The starting design is a 112-residue nanobody against a DUF4286 domain-containing protein from Endozoicomonas.

Target sequence: MIIYEVNCLVEASIERPFLTWLKEHATQIVTLEGFEKASISLIKLDDRLDEHSERTGFSVTYRLENQAALDNYLKEYAPTLREDGLKRFGTQMTIYRRVLGGALFEVRRSTQ

Starting binder: EVQLVESGGGLVQAGGSLRLSCVASGIIFRDHILAWYRQPPGNERDWVATIDPGFRFYADSVKGRFTVSRDNAKNTLYLQMNSLEPEDTATYYCWDQWRPIWGQGTLVTVSS

In silico complex, binder last:
Amino acid sequence: MIIYEVNCLVEASIERPFLTWLKEHATQIVTLEGFEKASISLIKLDDRLDEHSERTGFSVTYRLENQAALDNYLKEYAPTLREDGLKRFGTQMTIYRRVLGGALFEVRRSTQ
Amino acid sequence: EVQLVESGGGLVQAGGSLRLSCVASGIIFRDHILAWYRQPPGNERDWVATIDPGFRFYADSVKGRFTVSRDNAKNTLYLQMNSLEPEDTATYYCWDQWRPIWGQGTLVTVSS
């Protein structure tokens, strides 16, 4: 299992058209082979960031079956889709990405 | 202090070539998304090319003629411009997504 994390910082002025585009974008991507789920969350705080106080952060988390699915997306689909985002939003967005493997350890709070 | 310094512009005949450079100080490019923009006289700033780890993107008007590249050891972004046309006349700016500041730019004038 692979977690593909795409973090987007956008100017407040484009927040709504960007989120609309991002939902359509993620919906399209999740239909690709090996993609299982996509979720979009608001970035409330990210300690990796120095200062983008006037920008709104959205995090898209994709769950994929394996690395091969991600490699295929990056080769066959990402160039066109990334170009579309660049043409639409240009300097009004900042993107940073992270790829995680499956959980090495997971524990849940015991109810008993 | 972060500074981006563009250089390599000049006057060139149509069909000629130029290589632009952008050197950063106060920031290290690393794996940042970097771009070239240009502002034709009396017009808005237009996107030219973007370099992302593993990917390079170009505006339709420059595809096949321009090549964006980077040398992280020299903290430098490049734009190789071939087959220059009068419509390429503009001030060229480099851009780093994490420090969205503009330098002075470098003027390219293409004569017919």

Numbering runs sequentially along each chain and follows no antibody scheme. All structures and outcomes are computed, and none has been confirmed by experiment.

In the binder's CDR2 loop, Phe55 and Phe57 lie against a helical stretch of the target from Leu74 to Leu86, while Asp52 forms salt bridges with target Arg82 and Arg97. In CDR3, Gln97 and Trp98 meet the target strand around Thr94. Binder Tyr37, Trp95 and Trp102 gather around target Thr91.

## Candidate 1

Is the Phe57Tyr variant expected to bind more weakly or more strongly than the start?

Prediction: Far more weakly. Binder Phe57 rests against target Pro79, Arg82, Glu83 and Leu86. Tyrosine adds only a hydroxyl, but the variant cannot be placed reliably, so its contacts offer no explanation.

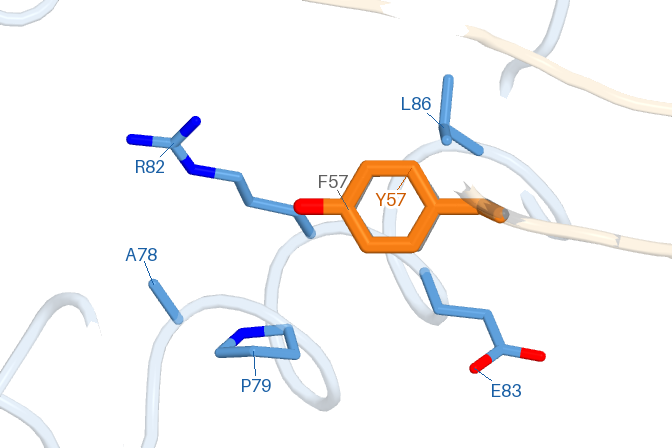
Phe57Tyr overlaid on the starting pose near target Pro79, Arg82, Glu83 and Leu86, with the old side chain gray, the new one orange and target residues blue. The close-ups each come from a single predicted structure, whose polar contacts are dashed; the discussion ignores those that don't recur across predictions.

## Candidate 2

Would you keep or drop Phe57Leu?

Prediction: Drop it; modelled binding suffers badly. A smaller, branched side chain replaces the ring against the target helix, and no dependable pose emerges to show why this hurts.

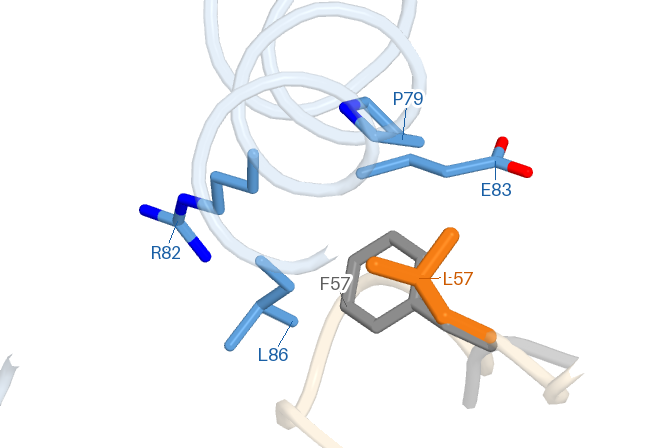
Phe57Leu beside target Pro79, Arg82, Glu83 and Leu86.

## Candidate 3

Does predicted binding fall after Phe55Tyr and Gln97Leu?

Prediction: Yes, steeply. Binder Phe55 touches target Leu74, Ala78, Pro79 and Arg82, and binder Gln97 hydrogen-bonds to the backbone of target Ile95. A leucine side chain cannot make that bond, but the new pose is uncertain and either mutation could be responsible.

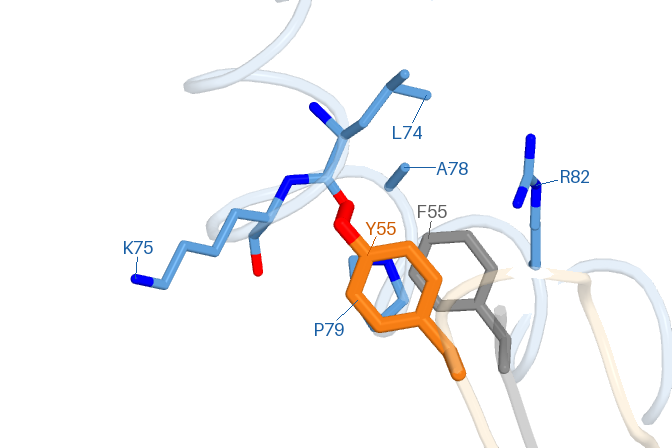
Phe55Tyr beside target Leu74, Ala78, Pro79 and Arg82.

## Candidate 4

Should we expect weaker or stronger binding from Ile33Met with Pro100Arg?

Prediction: Stronger, most likely. Both original residues only graze the target. Met33 now reaches target Leu86, while Arg100 forms a salt bridge with target Glu11 and a hydrogen bond to the backbone of target Thr91. These gains plausibly outweigh placing Arg100 against the like charge of target Arg55. Both mutations enter the working design, the best so far and the base for further changes.

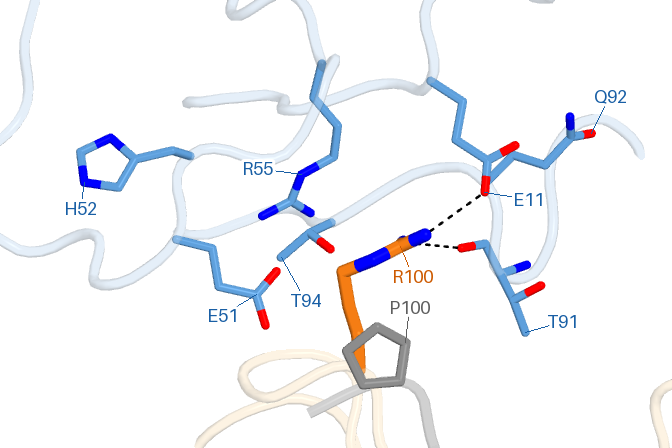
Pro100Arg among target Glu11, Arg55 and Thr91.

## Candidate 5

On this new working design, is Phe57Tyr worth keeping?

Prediction: Drop it; computed binding suffers. Tyr57 gains a hydrogen bond to target Arg82 but gives up phenylalanine's contact with target Pro79. Binder Asp52 also loses its salt bridge to that arginine, so the hydroxyl may disturb more than it adds.

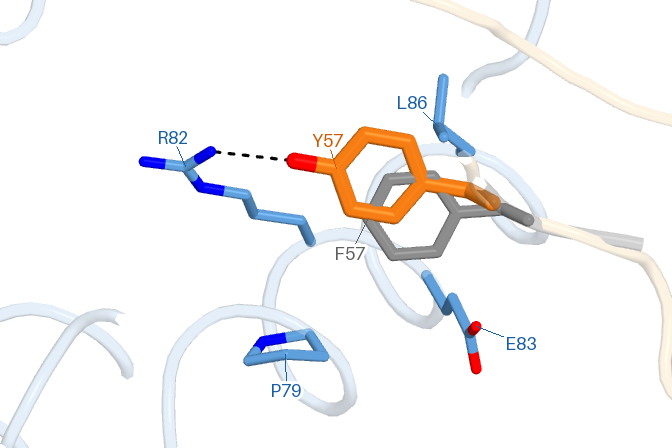
Phe57Tyr beside target Pro79, Arg82, Glu83 and Leu86.

## Candidate 6

Do Trp95Thr and Trp98Leu lower predicted binding?

Prediction: Yes, by a wide margin. Binder Trp95 covers target Thr91, and binder Trp98 lies against target Leu49, Thr94 and Tyr96. Removing both large rings probably sacrifices buried surface, although the variant has no trustworthy pose to confirm this.

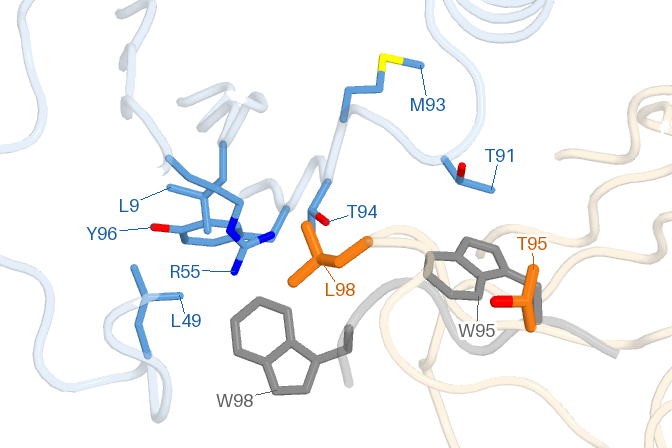
Trp95Thr and Trp98Leu overlaid on the earlier pose, near target Leu49, Thr91, Thr94 and Tyr96.

## Candidate 7

Would Phe55Leu with Phe57Tyr weaken or strengthen modelled binding?

Prediction: Weaken it greatly. Leu55 keeps target Arg82 but no longer reaches target Leu74, Ala78 or Pro79. Tyr57 retains its predecessor's contacts and hydrogen-bonds to target Arg82. Since Phe57Tyr alone costs less, the missing ring at binder position 55 probably adds to the damage.

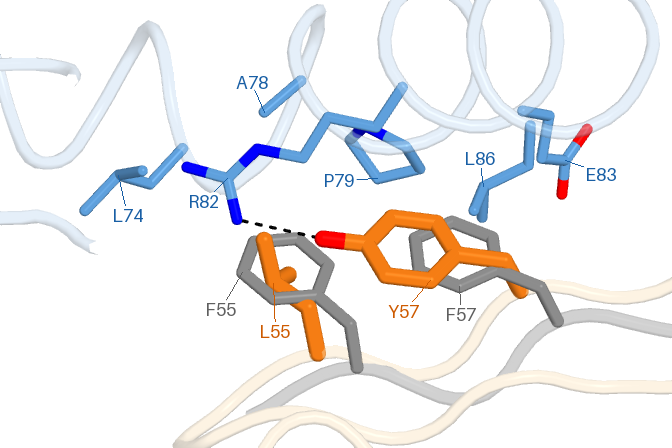
Phe55Leu and Phe57Tyr near target Leu74, Ala78, Pro79 and Arg82.

## Candidate 8

Would you keep or drop Asp52Glu with Gln97Asn?

Prediction: Keep them; modelled binding improves. The longer Glu52 preserves the salt bridges to target Arg82 and Arg97. The shorter Asn97 still holds target Thr94, but its side-chain hydrogen bond moves from the backbone of target Ile95 to that of Met93. Similar chemistry at a different reach may fit better, though neither mutation can be credited alone. Both join the working design.

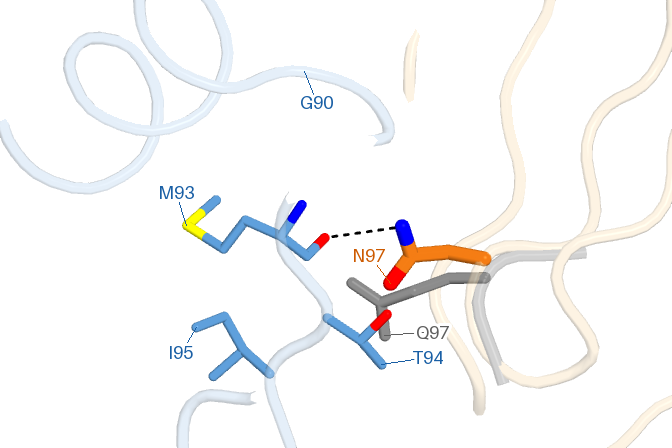
Gln97Asn beside target Met93, Thr94 and Ile95.

## Candidate 9

After Thr50Glu, does predicted binding go down?

Prediction: Yes, sharply. Both threonine and glutamate touch target Leu86, but glutamate brings a charge to this hydrophobic spot, probably shedding water with no partner in return. Binder Trp47 and Asp60 also lose their hold on target Lys87.

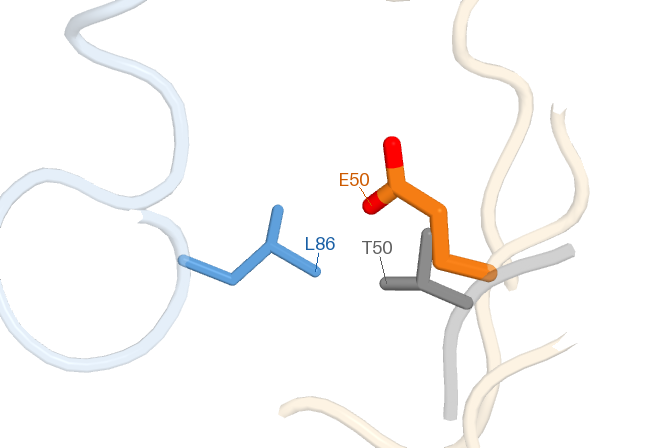
Thr50Glu beside target Leu86.

## Candidate 10

Is Phe57Leu expected to bind more weakly or more strongly than the current working design?

Prediction: More strongly, most likely. Leu57 meets target Pro79, Arg82, Glu83 and Leu86, just as phenylalanine does. Elsewhere, binder Met33 shifts from target Leu86 to Thr94 and Ile95, and binder Asp60 loses both a repulsion from target Glu83 and a salt bridge to target Lys87.

The same mutation fares badly in candidate 2, so the intervening changes presumably let the interface accommodate it. Leu57 joins the working design.

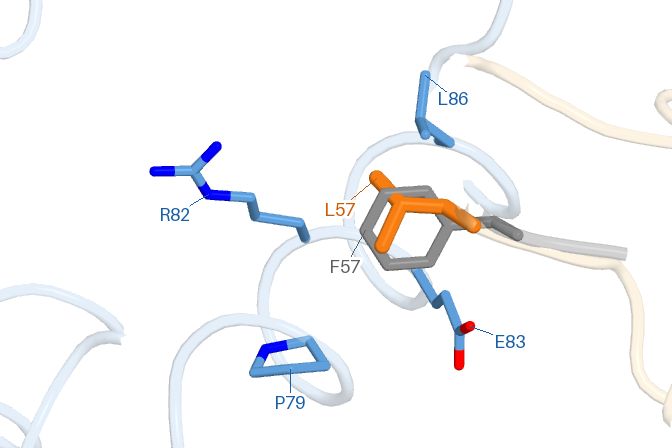
Phe57Leu against target Pro79, Arg82, Glu83 and Leu86.

## Candidate 11

Should Thr50Val with Leu57Arg be kept or dropped?

Prediction: Dropped; computed binding suffers greatly. Val50 maintains the contact with target Leu86. Arg57 touches target Pro79 and Glu83 but loses Arg82 and Leu86, perhaps repelled by the target arginine. The two mutations' effects cannot be separated.

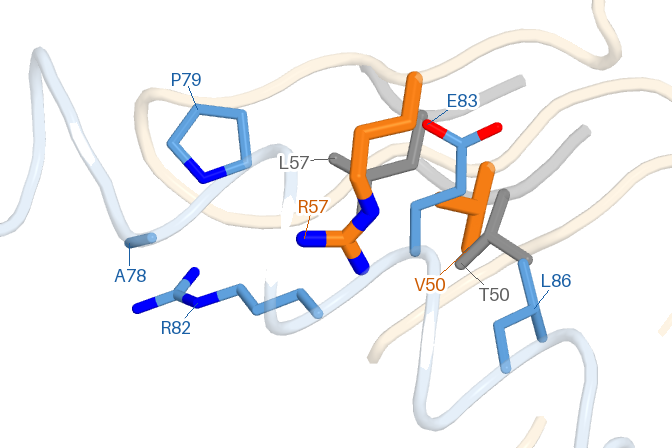
Thr50Val and Leu57Arg near target Pro79, Arg82, Glu83 and Leu86.

## Candidate 12

Does modelled binding decline with Phe55Asp and Leu57Tyr?

Prediction: Yes, severely. Tyr57 keeps leucine's partners, while Asp55 trades the ring's contacts with target Leu74, Ala78 and Pro79 for a salt bridge to target Arg82. A charge pair seems a poor substitute for that nonpolar cover, though tyrosine may share the blame.

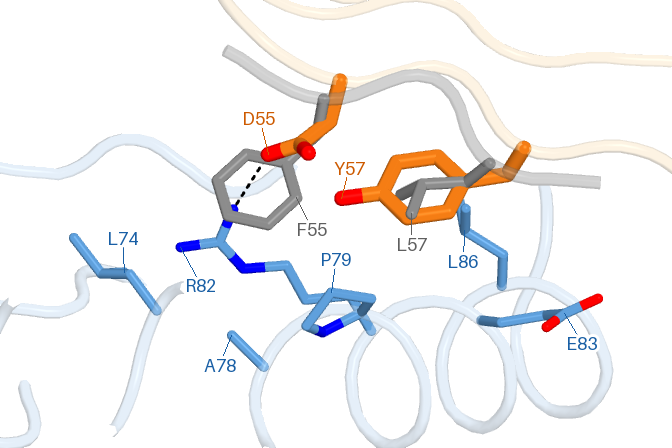
Phe55Asp and Leu57Tyr near target Leu74, Pro79, Arg82 and Leu86.

## Candidate 13

Would Phe55Asp with Leu57Arg give weaker or stronger predicted binding?

Prediction: Much weaker. The charges look well matched, with Asp55 pairing with target Arg82 and Arg57 with target Glu83. However, the ring's hydrophobic contacts vanish again, and binder Glu52 loses its bridge to target Arg82, suggesting that the two binder acids compete.

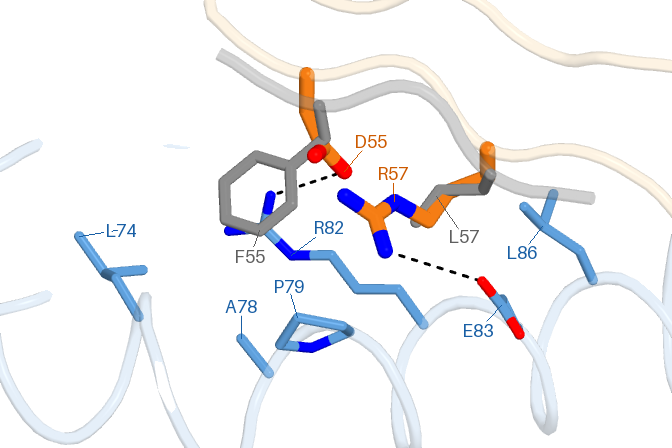
Phe55Asp and Leu57Arg near target Leu74, Arg82 and Glu83.

## Candidate 14

Would you keep or drop Tyr58His with Trp98Leu?

Prediction: Drop them; expected binding is far poorer. His58 lacks the backbone hydrogen bond that Tyr58 makes to target Glu83. Leu98 retains target Tyr96 but cannot span to target Leu49 and Thr94 as tryptophan does. Either loss could matter.

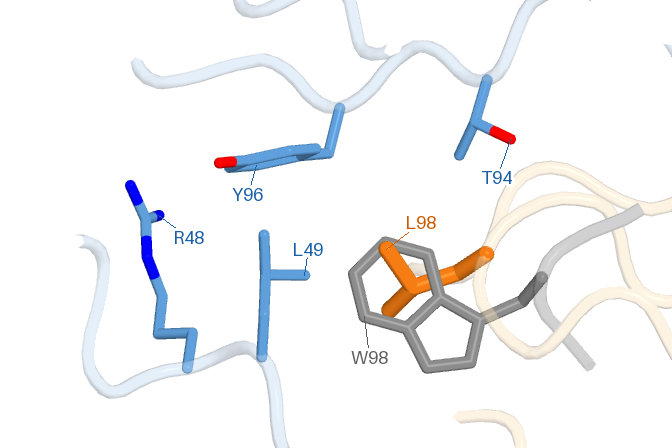
Trp98Leu beside target Leu49, Thr94 and Tyr96.

## Candidate 15

Do Pro53Gly and Leu57Met reduce computed binding?

Prediction: Yes, greatly. Binder Pro53 only brushes target Arg82, and glycine makes no lasting contact. Met57 loses target Pro79, and binder Phe55 slips off target Ala78. Exchanging rigid proline for flexible glycine may loosen CDR2, but methionine could also contribute.

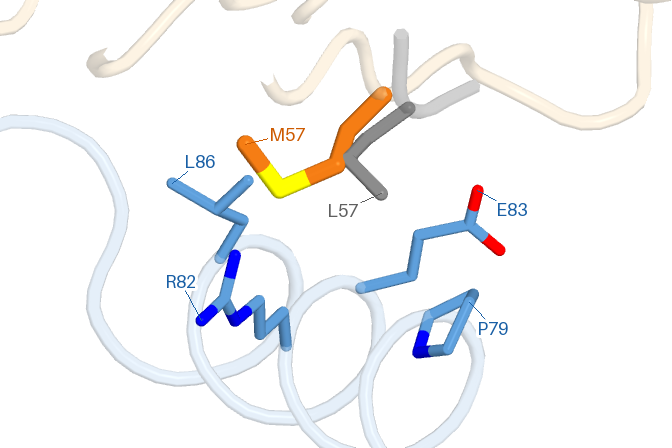
Leu57Met beside target Pro79, Arg82, Glu83 and Leu86.

## Candidate 16

Is Arg100Phe predicted to weaken or strengthen binding?

Prediction: Weaken it, by a large margin. Phe100 lies against target Arg55, Gln92, Met93 and Thr94 and removes a charge repulsion. It also forfeits the salt bridge to target Glu11 and the hydrogen bond to target Thr91, which appear to be worth more than the added packing.

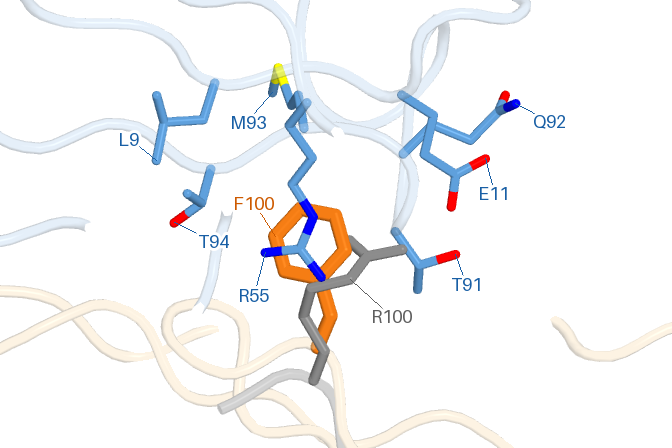
Arg100Phe among target Glu11, Arg55, Thr91 and Thr94.

## What the target favors

The best design is candidate 10, which carries Ile33Met, Asp52Glu, Phe57Leu, Gln97Asn and Pro100Arg and is predicted to bind far better than the start.

Final binder: EVQLVESGGGLVQAGGSLRLSCVASGIIFRDHMLAWYRQPPGNERDWVATIEPGFRLYADSVKGRFTVSRDNAKNTLYLQMNSLEPEDTATYYCWDNWRRIWGQGTLVTVSS

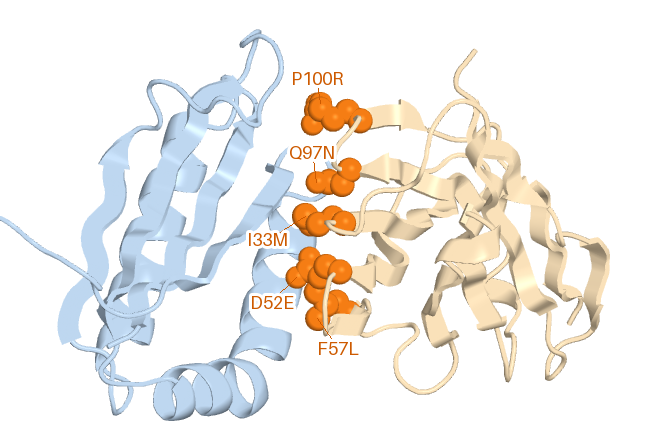
The final complex, with the target pale blue, the binder pale orange and the mutated side chains as orange spheres.

Along the target's helical stretch, the predictions favor hydrophobic cover from binder Phe55 and, once the other retained mutations are present, Leu57. They also favor a small, uncharged Thr50 against target Leu86, and the best design keeps an acid at binder position 52 to pair with target Arg82 and Arg97.

On the strand side, the preferred binder has Met33 against target Thr94 and Ile95, the short amide of Asn97 bonding to the target backbone, and positive Arg100 reaching target Glu11. Broad aromatic rings complete the interface, with binder Trp98 spanning target Leu49, Thr94 and Tyr96, and binder Tyr37, Trp95 and Trp102 surrounding target Thr91.

In the binder, the predictions disfavor glutamate at 50, tyrosine at 57 and phenylalanine at 100. Paired mutations also argue, less directly, against arginine at 57 and against replacing Phe55 or Trp98, even where a new salt bridge results.